# Side-chain swaps in a nanobody against a GH25 lysozyme

The target is a GH25 family lysozyme from Limosilactobacillus, possibly a single domain of it: MALYFTDVFSGSADWIVTDPHAQGTIVKVSQGTGYVNPKYEYQYSLAKTNGRLLGLYHYAGGNDPVAEATYFLNHIQEKIGEAVLAIDWEQYQNAAWGNTNWVRKFVDEVHRQTNV

The starting binder is a nanobody (VHH): DVQLVESGGGSVQAGGSLRLSCAASGKTYMIFAMGWFRQAPGKEREGVAAGRKFGGSTYYADSVKGRFTVSLDNAENTVYLQMNSLKPEDTALYYCAATFVFSFNPLNELQYIYWGQGTQVTVSS

The two are predicted to dock like this:
Amino acid sequence: MALYFTDVFSGSADWIVTDPHAQGTIVKVSQGTGYVNPKYEYQYSLAKTNGRLLGLYHYAGGNDPVAEATYFLNHIQEKIGEAVLAIDWEQYQNAAWGNTNWVRKFVDEVHRQTNV
Amino acid sequence: DVQLVESGGGSVQAGGSLRLSCAASGKTYMIFAMGWFRQAPGKEREGVAAGRKFGGSTYYADSVKGRFTVSLDNAENTVYLQMNSLKPEDTALYYCAATFVFSFNPLNELQYIYWGQGTQVTVSS
């Protein structure tokens, strides 16, 4: 069964989180090893309060994938198991673009730390 | 690792239908999207159709819109491609692909991490 999700980051309007056509919301948490979406907790709480299925994503910066996985997970500890986890992998600001082993290492490390 | 196994390929006359399947196994816990790519002889591989596991979004190349339907079975980690009104131009080796990547352009092969071996589709006049 496929579910409709909206996605949000620091520039997103609140109505995207509360869109009645969506069944879930995936929220940007972090990027690289030095950026956290300043609206992340608010957006996540709003989605949860609105009964949405919950997701969290990290934007790849191309630093060490273990460090980026750790950075991501450190900000979401209590939400692990509650939200689906994803990685955003695009060319912009991503020094590992084109290196698919980077993404695999990131995902393996997320699994190792969370056992999910 | 993730292993992808395609099935459902074969030969059919123009106007016919085929349904491709691809099952993912292994470390499938973060697969975000699965899709279909194809490569005809002498051509570059191109994105055909893709679906996100969460959100239900589907994406299609213009050449297949209205004829092909992609769907995902999240419980089985399986993606399907229903191909109707097939044309000789659809003849190609069809690859299943999977990614952990959340992105805006799901038909971009550079965003897919794992690939199947491909299944042949041949459409005769």

The site spans target strands carrying Phe5, Asp7, Ile26, Tyr57 and Val84 to Asp88, loops carrying Leu3, Trp89, Glu90 and Trp97, and a helical face from Thr100 to His111. All three binder loops, CDR1, CDR2 and CDR3, reach it.

Numbering is sequential along each chain, and swaps are always in the binder. The baseline is the best design so far. Every structure and change in binding here is predicted, not measured.

## Trial 1

Problem: What does Tyr29Gly + Phe100Leu, in CDR1 and CDR3, do to the starting design?

Solution: The variant is predicted to bind more weakly, so the baseline stays. Originally, binder Tyr29 rests against target Val107, His111 and Val116, and binder Phe100 against target Val103 and Val107. Removing both rings may loosen the hold on the helix, but the variant cannot be placed reliably, so its contacts are unknown.

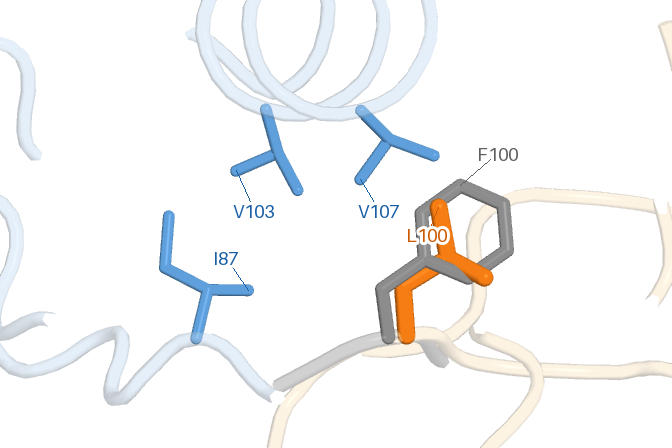
Phe100Leu, with the old side chain in gray, the new one in orange and target Ile87, Val103 and Val107 in blue. Throughout, dashed lines are the polar contacts of just the one model drawn; the discussion ignores those that don't recur across predictions.

## Trial 2

Problem: How does Phe102Tyr + Phe104Arg, both in CDR3, affect binding?

Solution: Predicted affinity is much higher, and both swaps enter the baseline. Binder Tyr102 keeps the old ring's contacts with target Ile26 and Tyr57 and its backbone hydrogen bond to target Ile87, while adding a hydrogen bond to target Asp7.

Binder Phe104 only grazes that aspartate. Arginine in its place forms salt bridges with target Asp7, Asp88 and Glu90 and hydrogen bonds to target Tyr57. Polar groups plausibly suit this acidic cluster better than bare rings, though the trial cannot divide the credit.

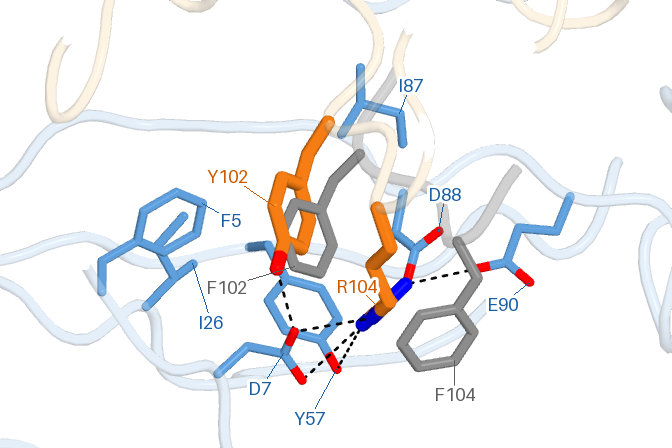
Phe102Tyr + Phe104Arg among target Asp7, Ile26, Tyr57, Asp88 and Glu90.

## Trial 3

Problem: What follows from Ile113Gln in CDR3?

Solution: Predicted affinity decreases sharply, and isoleucine stays. Binder Ile113 lies across target Thr100, Val103 and Arg104, whereas glutamine retains only the threonine. A branched hydrocarbon probably covers this part of the helix better than a flexible amide. Binder Asp1 gains a salt bridge to target Arg104, evidently too little to compensate.

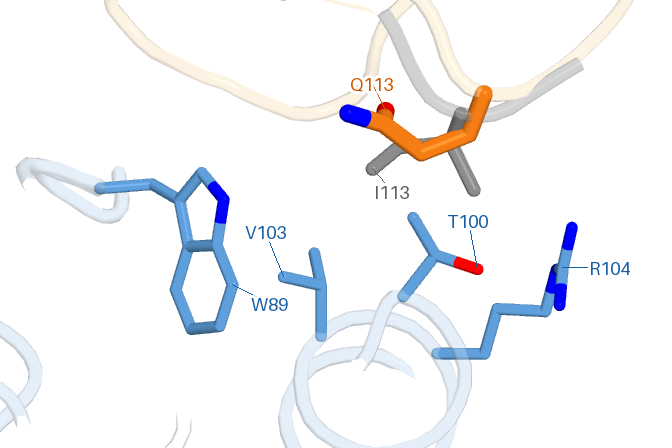
Ile113Gln beside target Thr100, Val103 and Arg104.

## Trial 4

Problem: How does Tyr29Ser in CDR1 compare with the baseline?

Solution: It is expected to reduce affinity and is dropped. Binder Tyr29 contacts target Val107 and His111 and hydrogen bonds to target Asp108. Serine trades these for a hydrogen bond to the backbone of target Val116, while binder Phe100 and Val101 lose contacts with the helix. That exchange seems unfavorable, although it does not establish that a ring is required.

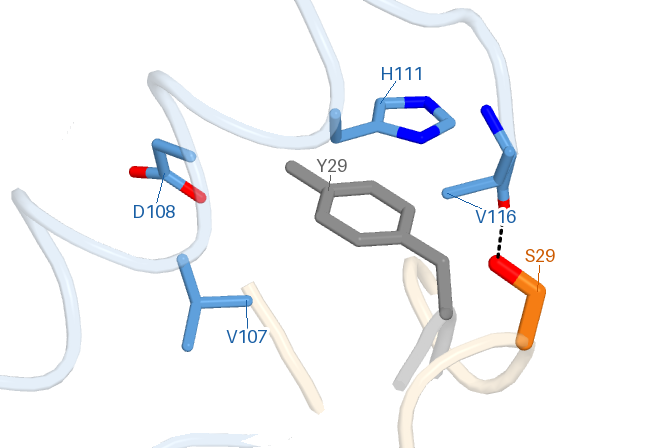
Tyr29Ser near target Val107, Asp108, His111 and Val116.

## Trial 5

Problem: What is the effect of Met30Ser, one position along in CDR1?

Solution: Predicted affinity is lower, so the baseline is unchanged. Binder Met30 reaches the hydrophobic side chains of target Leu85, Val107 and Val110, but serine hardly reaches even Val107. It is probably too short to cover this surface.

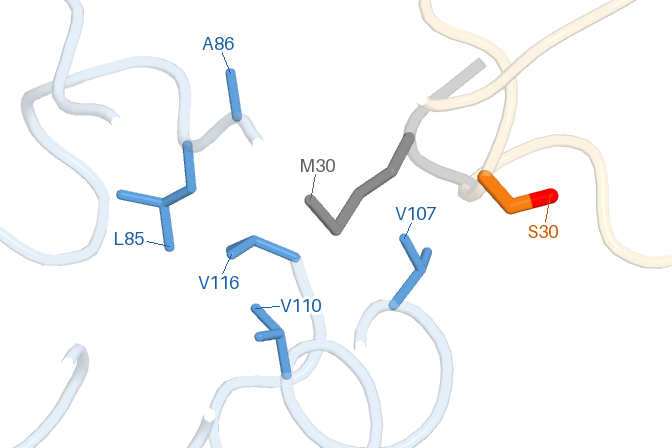
Met30Ser with target Leu85, Val107 and Val110.

## Trial 6

Problem: How does Gly55Asp + Ser57Arg + Gln111Leu, spanning CDR2 and CDR3, fare?

Solution: The combination is predicted to bind more weakly and is set aside. Unlike the glycine, binder Asp55 engages the target steadily, meeting Phe5 and making a backbone hydrogen bond with Leu3. Binder position 57 only brushes the target's N-terminal stretch, before and after.

Leucine keeps binder Gln111's contact with target Trp97 but has no amide to hydrogen bond to the backbone of target Trp89. That loss is a plausible cost, though no swap is isolated.

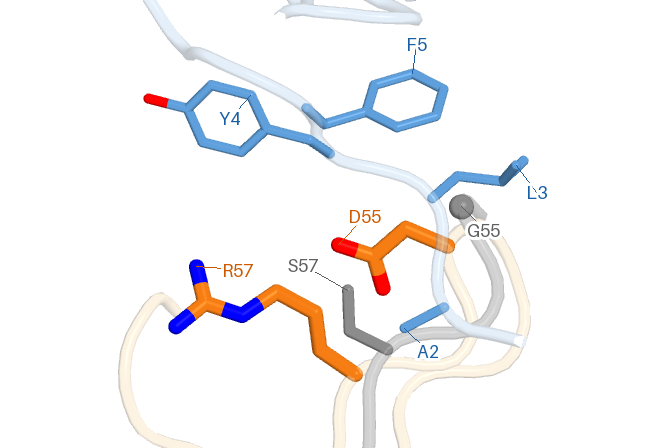
Gly55Asp + Ser57Arg alongside target Ala2, Leu3, Tyr4 and Phe5.

## Trial 7

Problem: What does Tyr59Thr in CDR2 do?

Solution: Predicted affinity is essentially unchanged, and the baseline keeps tyrosine. Neither side chain contacts the target consistently, which probably explains the tolerance. New contacts from binder Phe54 to target Gly24 and Thr25 bring no evident benefit.

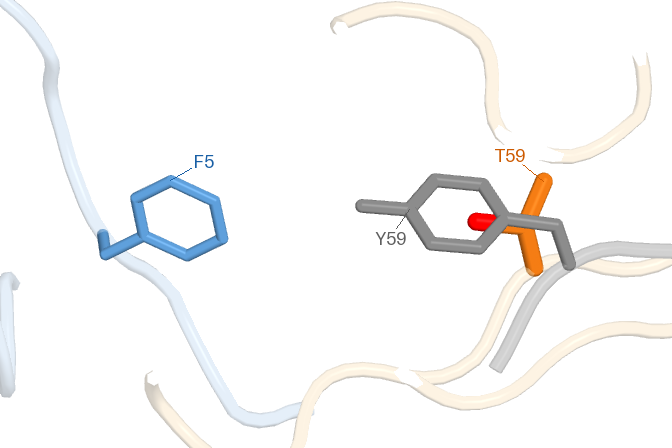
Tyr59Thr shown with target Phe5.

## Trial 8

Problem: What happens with Met30Arg + Gly55Asp + Leu110Lys, one swap in each CDR?

Solution: This variant is predicted to bind more tightly, and all three swaps join the baseline. Binder Arg30 keeps methionine's contact with target Val107, gives up target Leu85 and Val110, and brings positive charge near target Asp108. Binder Asp55 again meets target Phe5 and bonds to the backbone of target Leu3. Binder Lys110 lies against target Trp97 as leucine does, presumably using its hydrocarbon stem.

No single swap can claim the gain, and Gly55Asp also appears in the unsuccessful trial 6.

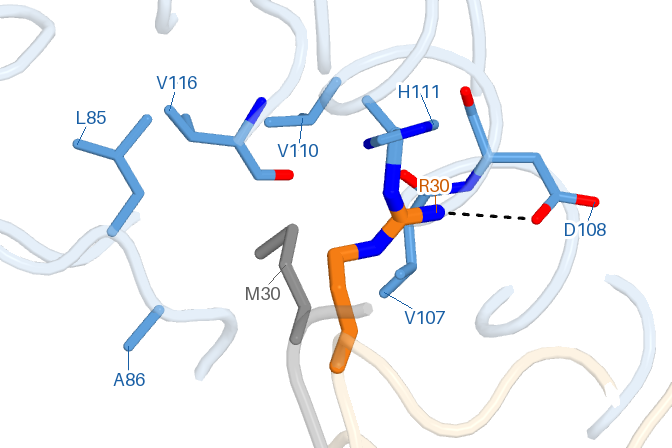
Met30Arg with target Leu85, Val107, Asp108 and Val110.

## Trial 9

Problem: Which way does Arg30His in CDR1 move affinity?

Solution: Predicted affinity decreases, so arginine remains. Histidine retains the contact with target Val107 and adds target His111, so the contacts alone do not explain the result. A shorter, mostly neutral side chain may be a poorer partner for nearby target Asp108.

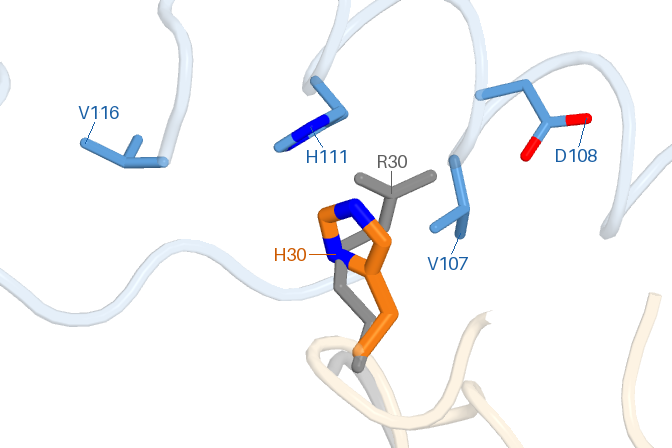
Arg30His near target Val107, Asp108 and His111.

## Trial 10

Problem: What comes of Phe32Trp + Val101Tyr + Ile113Asn, in CDR1 and CDR3?

Solution: The set is expected to reduce affinity greatly and is discarded. Both enlarged side chains gain neighbors: binder Trp32 adds target Ile26 to Ala86, and binder Tyr101 adds target Ile87 to Trp89 and Val103. Binder Asn113, however, abandons target Val103 and Arg104 and scarcely meets Thr100.

Trial 3 makes the loss of isoleucine a likely contributor. The larger rings may also disturb the fit, since binder Asp55 loses its backbone bond to target Leu3.

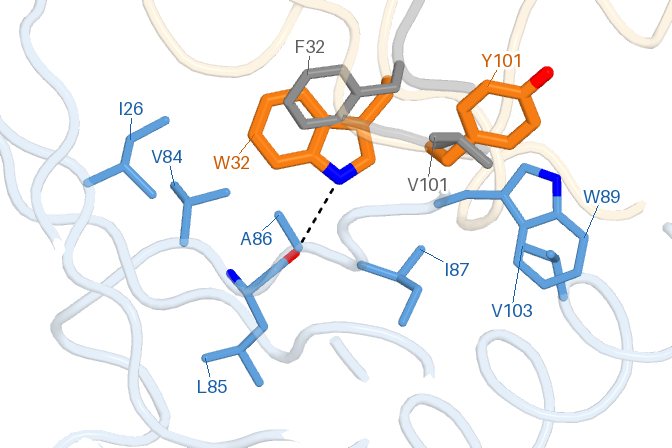
Phe32Trp + Val101Tyr among target Ile26, Ala86, Ile87, Trp89 and Val103.

## Trial 11

Problem: How does Phe100Leu + Tyr102Glu in CDR3 compare?

Solution: Predicted affinity is lower, and the baseline stands. Leucine preserves binder Phe100's contacts with target Arg104 and Val107. Binder Glu102 keeps the backbone bond to target Ile87 but loses the ring's contacts with target Ile26, Tyr57 and Ala86. It also places a negative charge beside target Asp7, where tyrosine offers a hydrogen bond.

The binder shifts, and its Lys27 loses a salt bridge to target Asp108. Repulsion and lost packing at position 102 seem the likelier causes, though neither swap is tested alone.

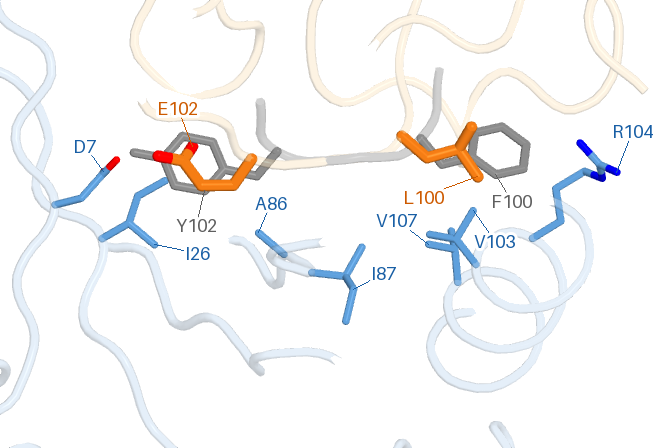
Phe100Leu + Tyr102Glu with target Asp7, Ile26, Ala86, Arg104 and Val107.

## Trial 12

Problem: What does Arg30Lys + Ser57Phe + Tyr112Thr, touching all three CDRs, do?

Solution: The variant is predicted to bind far more weakly and is not kept. Binder Lys30 holds on to target Val107 and forms a salt bridge with target Asp108. Binder positions 57 and 112 lose only marginal contacts, with target Ala2 and Thr100 respectively, and binder Tyr114 leaves target Arg104.

These changes hardly account for so large a drop. One possibility is that binder Tyr112 supports the shape of CDR3.

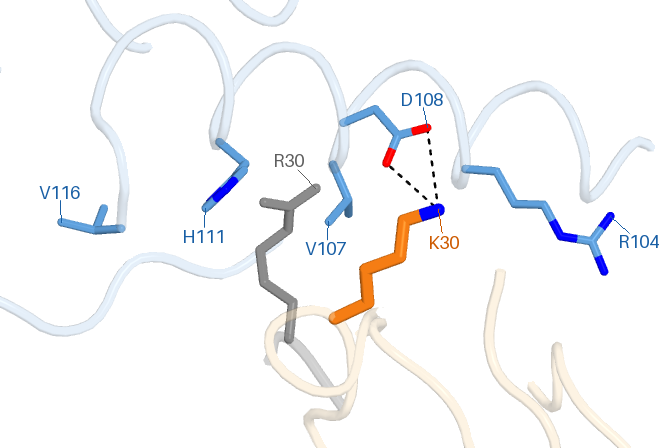
Arg30Lys beside target Val107, Asp108 and His111.

## Trial 13

Problem: What is the result of Phe100Asp + Val101Tyr + Ile113Arg in CDR3?

Solution: Predicted affinity falls steeply, leaving the baseline in place. There, binder Phe100, Val101 and Ile113 together cover target Trp89, Thr100, Val103, Arg104 and Val107. The variant has no trustworthy modelled position, so any explanation is tentative. Two new charges probably suit this largely nonpolar surface poorly, and binder Arg113 could repel target Arg104.

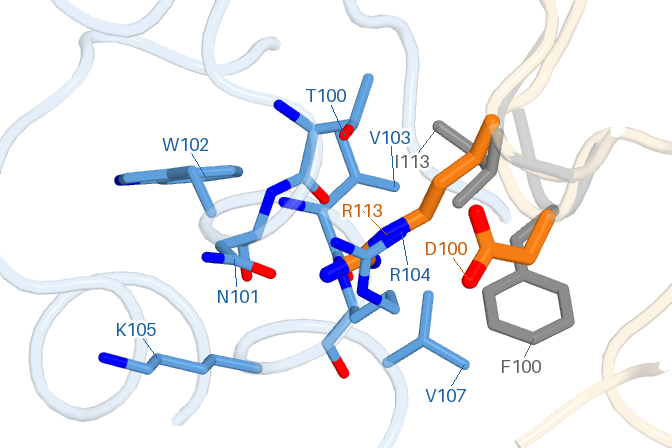
Phe100Asp + Ile113Arg, with the variant laid onto the baseline's pose, near target Thr100, Val103, Arg104 and Val107.

## Trial 14

Problem: How does Arg104Leu in the binder's CDR3 affect binding?

Solution: Predicted affinity is far lower, so arginine is retained. Leucine merely rests against target Glu90, forfeiting the salt bridges to target Asp7, Asp88 and Glu90 and the hydrogen bond to target Tyr57. This lone swap supports the inference that the acidic cluster favors a positive partner over a hydrophobic one, whether leucine or the original phenylalanine.

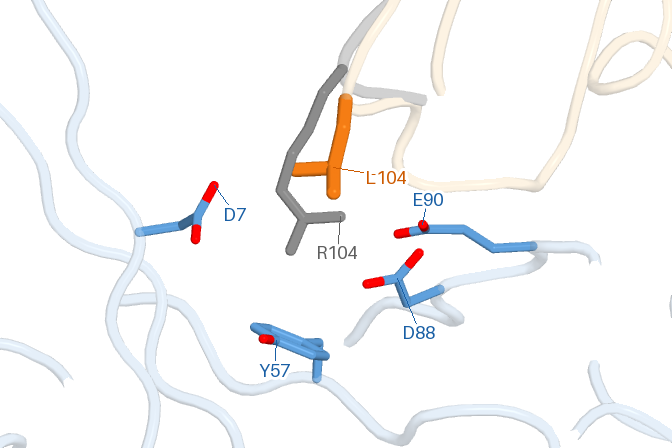
Arg104Leu facing target Asp7, Tyr57, Asp88 and Glu90.

## Trial 15

Problem: What is the effect of Tyr29Asp in CDR1?

Solution: The swap is expected to enhance affinity and becomes part of the baseline. Binder Tyr29 by now leans only on target His111, which aspartate just skims, so direct contact does not explain the gain. The negative charge might help arrange a loop that now carries both Lys27 and Arg30. Serine in trial 4 lacks that charge and is tested beside binder Met30.

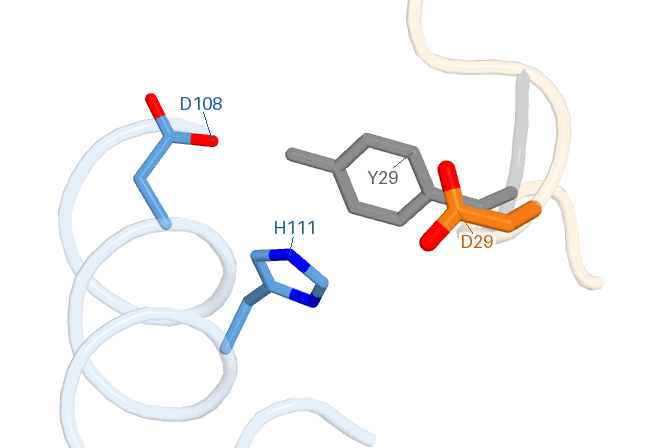
Tyr29Asp near target Asp108 and His111.

## Trial 16

Problem: What follows from Asp29Gln at the same CDR1 position?

Solution: Predicted affinity decreases, and aspartate stays. Glutamine loses even the light contact with target His111, and binder Arg30 loses a hydrogen bond to that histidine. This fits an indirect role for binder Asp29 in positioning its neighbor, without proving it.

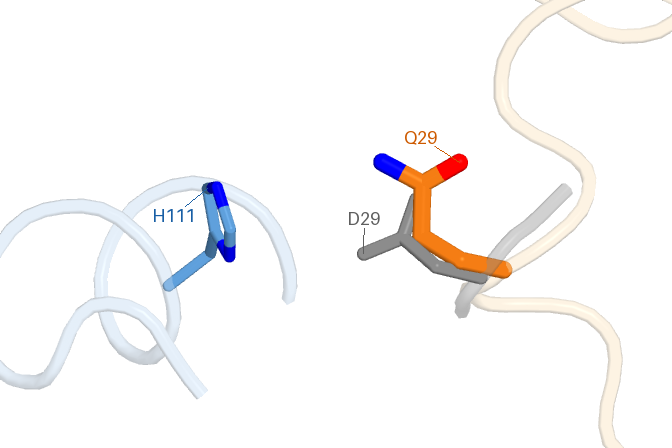
Asp29Gln shown with target His111.

## The final design

The best design overall comes from trial 15: DVQLVESGGGSVQAGGSLRLSCAASGKTDRIFAMGWFRQAPGKEREGVAAGRKFDGSTYYADSVKGRFTVSLDNAENTVYLQMNSLKPEDTALYYCAATFVYSRNPLNEKQYIYWGQGTQVTVSS

It carries Tyr29Asp + Met30Arg + Gly55Asp + Phe102Tyr + Phe104Arg + Leu110Lys. It is predicted to bind much more tightly than the starting nanobody, and its interface is modelled with confidence.

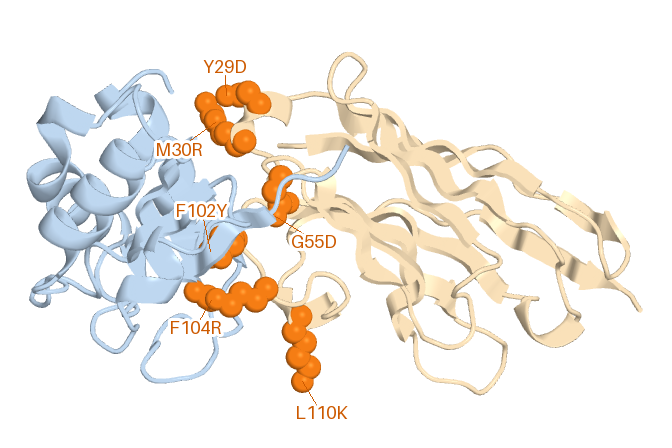
The whole final complex, with the target in pale blue, the binder in pale orange and side chains that differ from the start as orange spheres.

## What this target wants

The predictions most clearly favor arginine at binder position 104, facing target Asp7, Asp88 and Glu90, and hydrophobic isoleucine at 113, against the target helix. They also favor tyrosine at binder 102, combining ring packing with a hydrogen bond to target Asp7.

In CDR1 they prefer aspartate at 29 and arginine at 30, which in the final model touches target Val107, pairs with Asp108 and hydrogen bonds to His111. Binder Phe100, Val101, Gln111, Asp55 and Lys110 supply further packing or hydrogen bonds, though none is tested alone.

The predictions argue against a hydrophobic residue at binder 104, a polar one at 113, serine or histidine at 30, serine or glutamine at 29 and, less directly, an acid at 102. Extra contacts alone do not guarantee higher predicted affinity.